The target is a KH domain-containing protein from Mycobacterium.

Target sequence: MTPTAALFSQAKMPQGDSAVRQLAHSAMISPNPIPAALSARVPELAQQLVDIVAIARIPGVRAKVAVRSCVAGINPVSVCIGWGGLRIADVEKGLGGERIHVVAYHVDPATYVINALGCPGTGTGAAAAAEERSRRIRVRVEAHDYPRTVGKAGQNVRLASKLTGQKIEILVEKSCTADCFA

Starting minibinder sequence: DESLFDRMNRELRKLHKKLSPDLFWEFMKEVASLNNRLSMNEDLEGEIEKEFNEVVKKYEELAQ

The predicted pose of the binder on its target:
């Protein structure tokens, strides 16, 4: 009996091969091509020196992938991106042009959310600040960063929320508003 | 085809050109509040859209 004859989507899978059922179950709960595509191009993932913590995806459009190092001395984001961005560009190409934002995981939820939002104006350690309040992460952004923080169709903030499992509240801080909405 | 998020950003750009800096700041705070609620629960989009329409109308009148 072959696994393909049983179809993995539902009930009454063949009972004679638990390993096949286990593999089919895994594929059904995570039919996500990103882990395999990254591992094929990032040796540190294949060697389990870097770990994928979470993925939030709008298939065919964009995704956020949270990574962490399992060993000291490895920058998990840098190894996934590669020199000149060549590794991540190759991954995106293999996924049909789906854009991948590689995010540094962090145990502090506020820091993790800031990393997941990745607003260019905030960079690493930029003006943005975040704090956890009542199962929410409040992120303070300057007015000029607000549109990028939300992203087209709200995709940036929504993917960051899905990636981190946090509800994100964006609070705008007063700044010079003259040119940031041109 | 335009999402409510994209419409909110479009209205921010539109009214930024028409409102005084202080009024635009108040408008921006109201839009951000609605955006946060939408991001937290998209099931409320219809309700939030109605509230957003009222906010836009308010600030368009203040821009006159």
């Amino acid at each position: 009996m072959t696994p393909t004859a049983a179809l993995f989507s539902q009930a009454k899978m063949p009972q004679g091969d638990s390993a096949v059922r286990q593999l089919a179950h895994s594929a059904m709960i995570s039919p996500n091509p990103i882990p395999a595509a990254l591992s094929a191009r990032v040796p540190e993932l294949a060697q389990q020196l870097v770990d994928i913590v979470a993925i939030a995806r709008i298939p065919g459009v964009r995704a956020k992938v949270a990574v962490r190092s399992c060993v000291a001395g490895i920058n998990p984001v840098s190894v996934c991106i590669g020199w000149g961005g060549l590794r991540i560009a190759d991954v995106e190409k293999g996924l049909g042009g789906e854009r991948i934002h590689v995010v540094a995981y962090h145990v502090d939820p506020a820091t993790y959310v800031i990393n997941a939002l990745g607003c260019p104006g905030t960079g690493t350690g930029a003006a943005a600040a975040a704090e956890e309040r009542s199962r929410r992460i409040r992120v303070r952004v300057e007015a000029h960063d607000y549109p990028r923080t939300v992203g087209k169709a709200g995709q940036n903030v929504r993917l960051a929320s899905k990636l981190t499992g946090q509800k994100i509240e964006i609070l705008v801080e007063k700044s010079c508003t003259a040119d940031c909405f041109a | 085809d335009e999402s409510l998020f994209d419409r909110m950003n479009r209205e921010l750009r539109k009214l930024h050109k028409k409102l005084s800096p202080d009024l635009f700041w108040e408008f921006m705070k109201e839009v951000a509040s609605l955006n946060n609620r939408l991001s937290m629960n998209e099931d409320l989009e219809g309700e939030i859209e109605k509230e957003f329409n009222e906010v836009v109308k308010k600030y368009e009148e203040l821009a006159q």

All structures and outcomes here are computed rather than measured, and real binding may differ.

Is changing the binder's arginine 13 to valine and asparagine 36 to aspartate harmful or helpful to the complex with the target?

Prediction: Harmful. The parent, meaning the best design so far, is here the starting sequence. Neither it nor the variant has a reliable placement on the target, so contacts cannot explain what these substitutions, one in each helix, do. The parent stays.

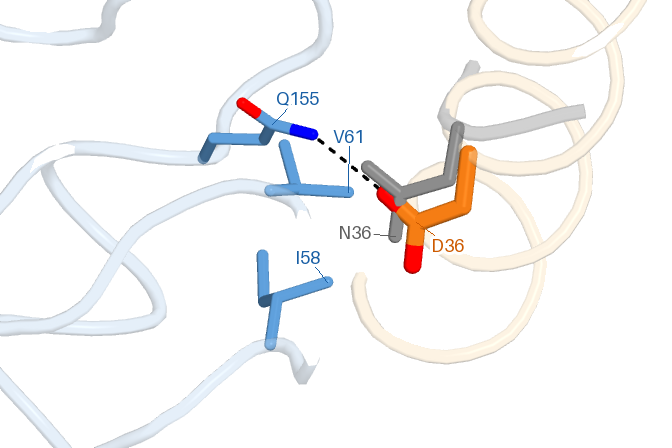
Asparagine 36 to aspartate near target Ile58, Val61 and Gln155, with the old binder laid onto the new pose; in the close-ups the old side chain is gray, the new one orange and the target's residues blue. In every panel, a dashed line is a polar contact in that particular model; only those that persist from model to model count as bonds in the text.

Which better describes the methionine 40 to tryptophan variant: a stronger binder than the parent, or a weaker one?

Prediction: A much stronger binder. With Met40 the binder has no settled position. Now Trp40, in the second helix, rests against the target's Arg136, Lys167, Ile168 and Glu169 and hydrogen bonds to the Ile168 backbone. Tryptophan offers a broad ring and an NH donor that methionine lacks, a combination that probably anchors the helix to these strands. This design becomes the parent.

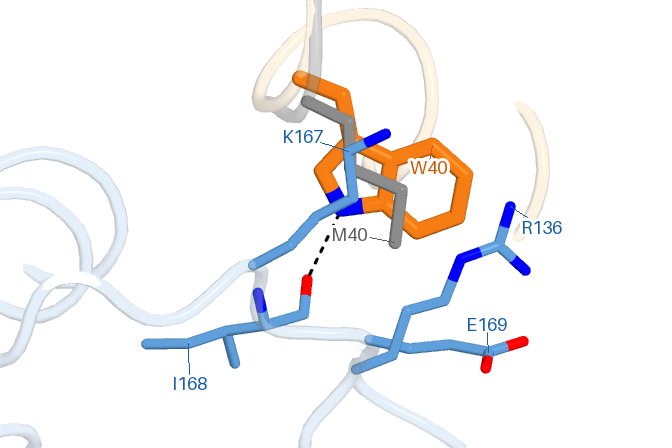
Methionine 40 to tryptophan, with target Arg136, Lys167, Ile168 and Glu169.

How does predicted affinity respond to changing serine 39 to tyrosine?

Prediction: It falls sharply. Ser39, in the second helix, only grazes the target's Val157 and Ile168, and with tyrosine the binder can no longer be placed reliably. A light contact need not mean spare room: the gap may fit serine but not an aromatic ring. Ser39 stays.

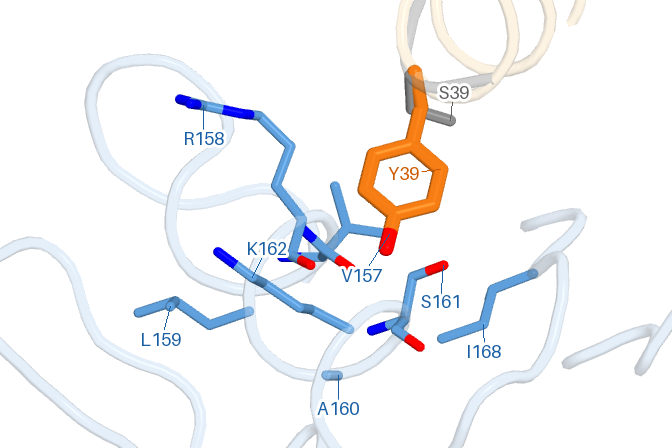
Serine 39 to tyrosine, laid onto the parent's pose, with target Val157, Arg158, Ser161, Ile168 and their neighbours.

Does the arginine 13 to serine variant bind the target less or more avidly than the parent?

Prediction: About equally avidly. Arg13, in the first helix, lies against the target's Phe181, whereas Ser13 hydrogen bonds to that residue's backbone. One modest interaction seems to replace another, suggesting that arginine's length and charge are dispensable here. The parent is kept.

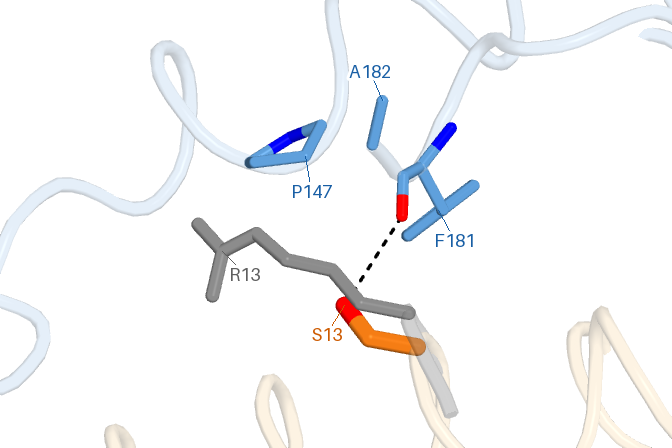
Arginine 13 to serine, with target Pro147, Phe181 and Ala182.

Is changing leucine 12 to tyrosine and glutamate 42 to arginine harmful or helpful to the complex?

Prediction: Very harmful. In the parent, Leu12 of the first helix nestles against the target's Tyr146 and Phe181, and Glu42, in a loop, forms a salt bridge with target Arg158. The variant has no dependable binding position. Tyrosine may crowd the aromatic patch, and arginine may repel Arg158, but the two effects cannot be separated. Neither substitution is kept.

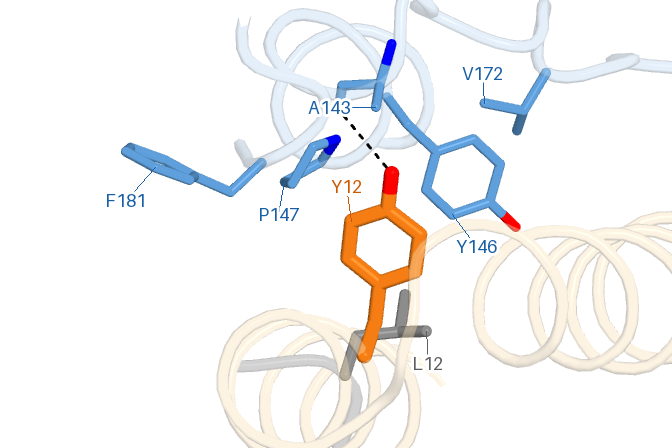
Leucine 12 to tyrosine, with target Ala143, Tyr146, Pro147, Val172 and Phe181.

With asparagine 9 changed to histidine and tryptophan 25 to phenylalanine, is the design a stronger binder than the parent, or a weaker one?

Prediction: A stronger binder. In the first helix, Asn9 touches the target's Pro147, while His9 also reaches Phe181. In the second, Phe25 meets Val172, Glu173 and Lys174, just as Trp25 does. The histidine ring may cover the nonpolar patch better, or the smaller ring at 25 may fit more comfortably, so the credit belongs to the pair. Both are carried forward.

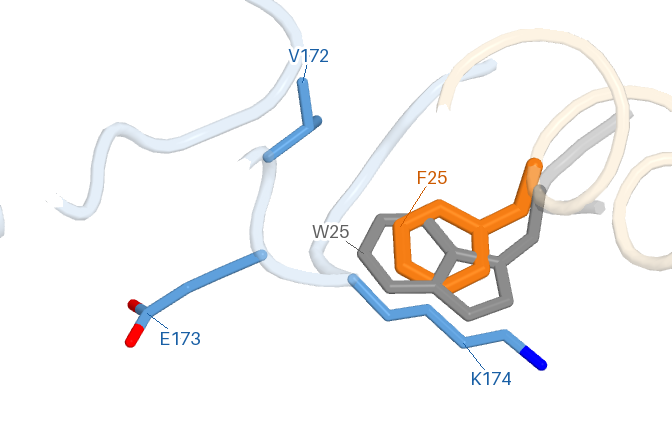
Tryptophan 25 to phenylalanine, with target Val172, Glu173 and Lys174.

What happens to predicted affinity on changing phenylalanine 5 to tyrosine and phenylalanine 25 to isoleucine?

Prediction: It falls. Tyr5, in the first helix, keeps the contacts of Phe5 with the target's Ala153, Gly154 and Arg158. Ile25 holds on to Lys174 and picks up Thr177, but lets go of Val172 and Glu173. A branched side chain may cover that strand less well than a flat ring, although the added hydroxyl at 5 could also carry a cost. Both phenylalanines stay.

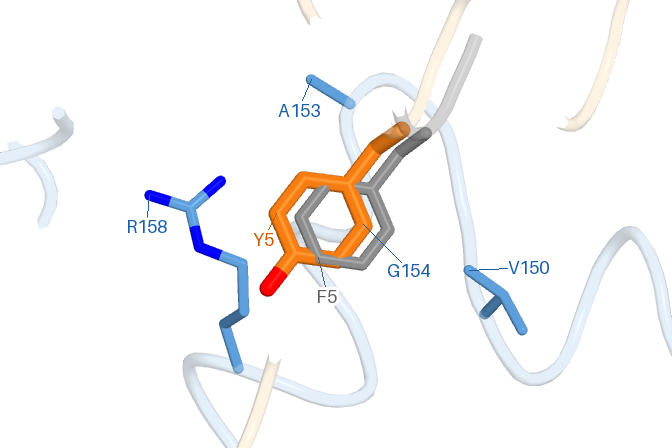
Phenylalanine 5 to tyrosine, with target Val150, Ala153, Gly154 and Arg158.

Does the variant with asparagine 36 to aspartate alone bind less or more avidly than the parent?

Prediction: Far less avidly. Asn36, in the second helix, sits against the target's Glu169 and Ile170 and hydrogen bonds to the Ile170 backbone. With aspartate, the modelled complex becomes uncertain. Aspartate has nearly the same shape, but it lacks the amide donor and would bring a negative charge close to Glu169, either of which could explain the loss. Asn36 stays.

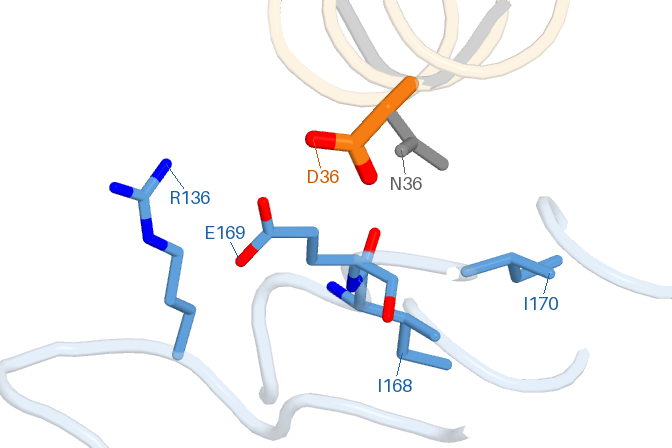
Asparagine 36 to aspartate, laid onto the parent's pose, with target Arg136, Ile168, Glu169 and Ile170.

Is changing methionine 28 to leucine and glutamate 42 to tyrosine harmful or helpful to the complex?

Prediction: Very harmful. Leu28, in the second helix, meets the same hydrophobic cluster as Met28: the target's Ala143, Tyr146, Val172 and Phe181. Tyr42 gives up the salt bridge to Arg158 and finds no lasting partner. The lost charge pair is the visible suspect, but leucine may also fill the cluster less well. The parent stands.

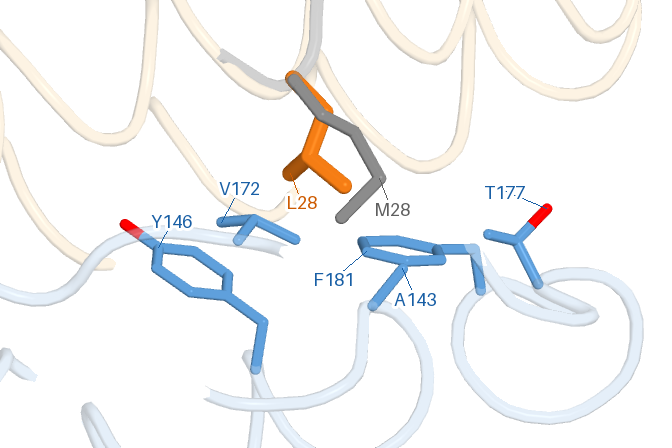
Methionine 28 to leucine, with target Ala143, Tyr146, Val172, Thr177 and Phe181.

Which better describes the design with methionine 28 to tryptophan and glutamate 42 to tryptophan: a stronger binder than the parent, or a weaker one?

Prediction: A weaker one. Trp28 keeps methionine's partners in the cluster. Trp42 leans on the target's Thr4, Ala5 and Arg158 but cannot form the salt bridge. The new surface contact may be a poor trade for a charge pair, or the bulk at 28 may be awkward. Neither substitution is kept.

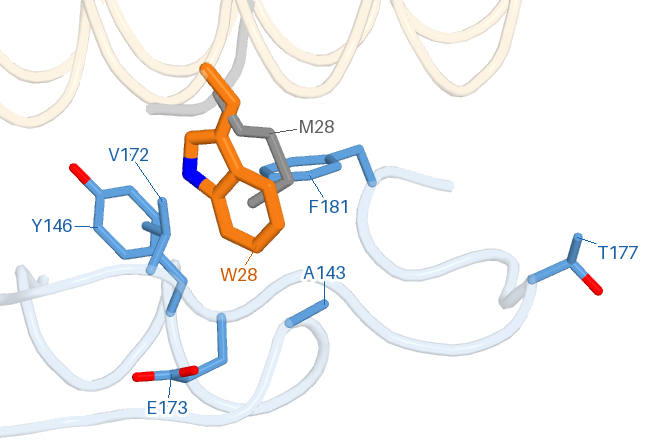
Methionine 28 to tryptophan, with target Ala143, Tyr146, Val172, Glu173, Thr177 and Phe181.

What change in predicted affinity results from asparagine 36 to leucine?

Prediction: A steep fall. The contacts of Asn36 with target Glu169 and Ile170 give way to a complex with no well-defined arrangement. Leucine is similar in size and uncharged, so charge repulsion cannot be the whole story at this position. Like aspartate, its side chain cannot donate a hydrogen bond to the Ile170 backbone, which is the likelier common cause. The parent is unchanged.

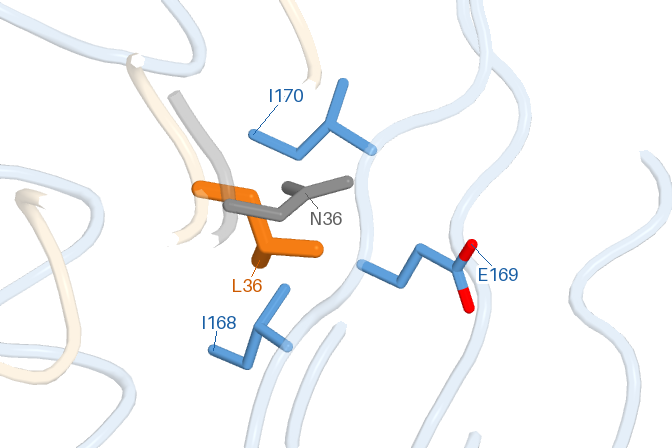
Asparagine 36 to leucine, with target Ile168, Glu169 and Ile170.

Does the asparagine 36 to proline variant bind less or more avidly than the parent?

Prediction: Much less avidly. Again the binder has no trustworthy position on the target. Proline cannot reproduce asparagine's hydrogen bond to target Ile170, and it also lacks the backbone NH that helps hold a helix together, so it may distort the stretch carrying Trp40. Asn36 is retained.

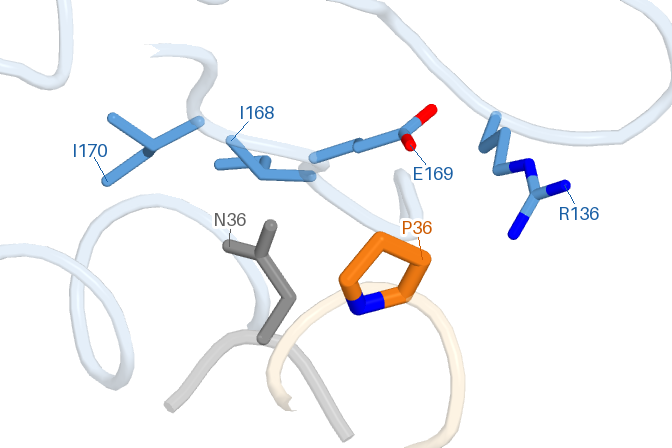
Asparagine 36 to proline, laid onto the parent's pose, with target Arg136, Ile168, Glu169 and Ile170.

Is methionine 28 to phenylalanine harmful or helpful to the complex?

Prediction: Helpful. Phe28 meets the same target residues as Met28, namely Ala143, Tyr146, Val172 and Phe181, so the list of partners does not explain the gain. A rigid ring plausibly fills the space more snugly than flexible methionine and pairs well with the aromatic Tyr146 and Phe181. This design becomes the parent.

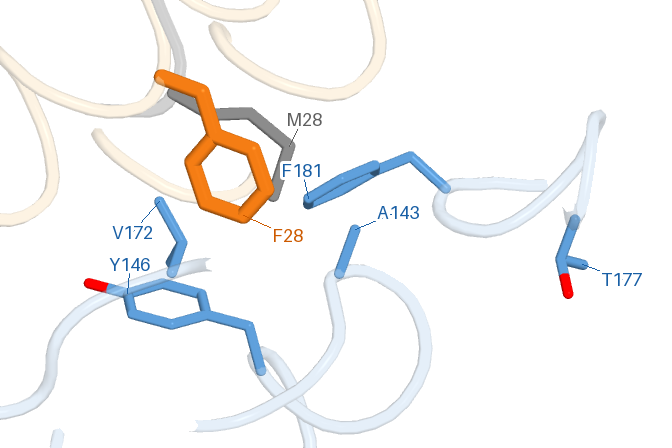
Methionine 28 to phenylalanine, with target Ala143, Tyr146, Val172, Thr177 and Phe181.

Is the phenylalanine 28 to tryptophan variant a stronger binder than the parent, or a weaker one?

Prediction: A far weaker one. Phe28 sits within the target's hydrophobic cluster, but with Trp28 the binder's placement becomes unreliable. The larger ring may fit poorly, though it cannot be strictly excluded, since it does reach the cluster in the earlier design with Trp42. Both designs with Trp28 fall behind their parents. Phe28 stays.

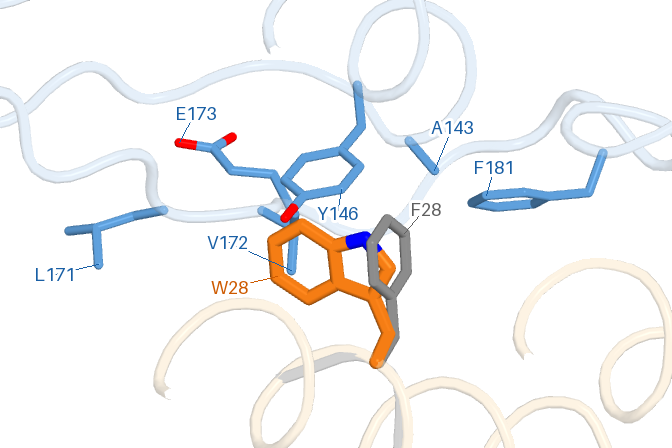
Phenylalanine 28 to tryptophan, laid onto the parent's pose, with target Ala143, Tyr146, Leu171, Val172, Glu173 and Phe181.

How does predicted affinity respond to changing arginine 13 to isoleucine and histidine 16 to lysine?

Prediction: It holds about steady. Ile13 touches the target's Phe181 as Arg13 does. Lys16, also in the first helix, loses histidine's hydrogen bond to the Ala178 backbone, but stays against Ala178 and Phe181 and adds Cys180. This target loop seems tolerant of different side chains, although a gain and a loss could be cancelling. The parent is kept.

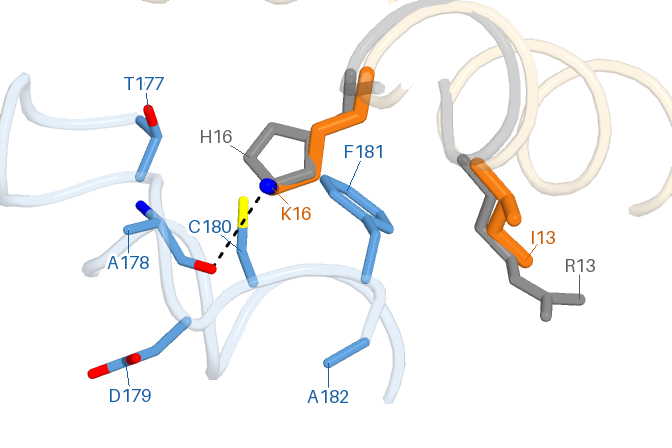
Histidine 16 to lysine and arginine 13 to isoleucine, with target Thr177 through Ala182.

The best design overall carries asparagine 9 to histidine, tryptophan 25 to phenylalanine, methionine 28 to phenylalanine and methionine 40 to tryptophan. It is predicted to bind far better than the start, with a well-defined interface.

Final sequence: DESLFDRMHRELRKLHKKLSPDLFFEFFKEVASLNNRLSWNEDLEGEIEKEFNEVVKKYEELAQ

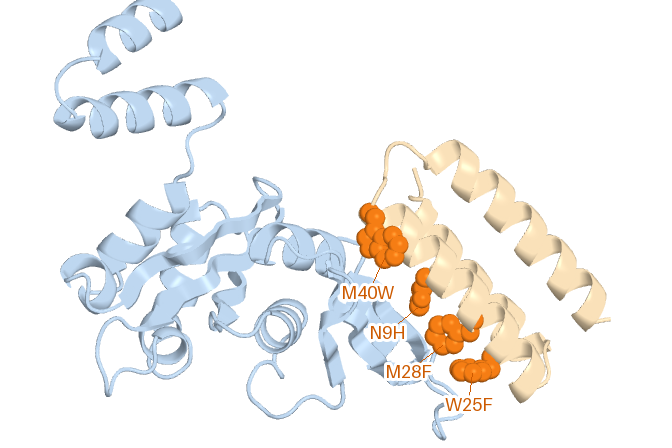
The whole final complex, with the target pale blue, the binder pale orange and the side chains that differ from the start as orange spheres.

What, then, does this target want from a binder? Along its strand from Ile168 to Ile170, the predictions favor hydrogen bonds to the backbone from the binder's second helix: tryptophan at 40, with its broad ring, and asparagine at 36. At the target's Ala143, Tyr146, Val172 and Phe181, they favor phenylalanine at binder position 28, with Leu12 and Phe24 nearby. His9 and Phe25, favored as a pair, extend the coverage to target Pro147 and Lys174.

Around these, the preferred design keeps binder Phe5 against target Ala153, Gly154 and Arg158, and Asp6 bonded to the Ala153 backbone. Its acidic Asp22 and Glu42 pair with target Lys174 and Arg158, respectively. Every design that replaces Glu42 fares worse, though always alongside another substitution. Binder position 13, and perhaps 16, allows more freedom.

The predictions argue against aspartate, leucine or proline at 36, a bulky ring at 39, tryptophan at 28 and, more tentatively, giving up the negative charge at 42.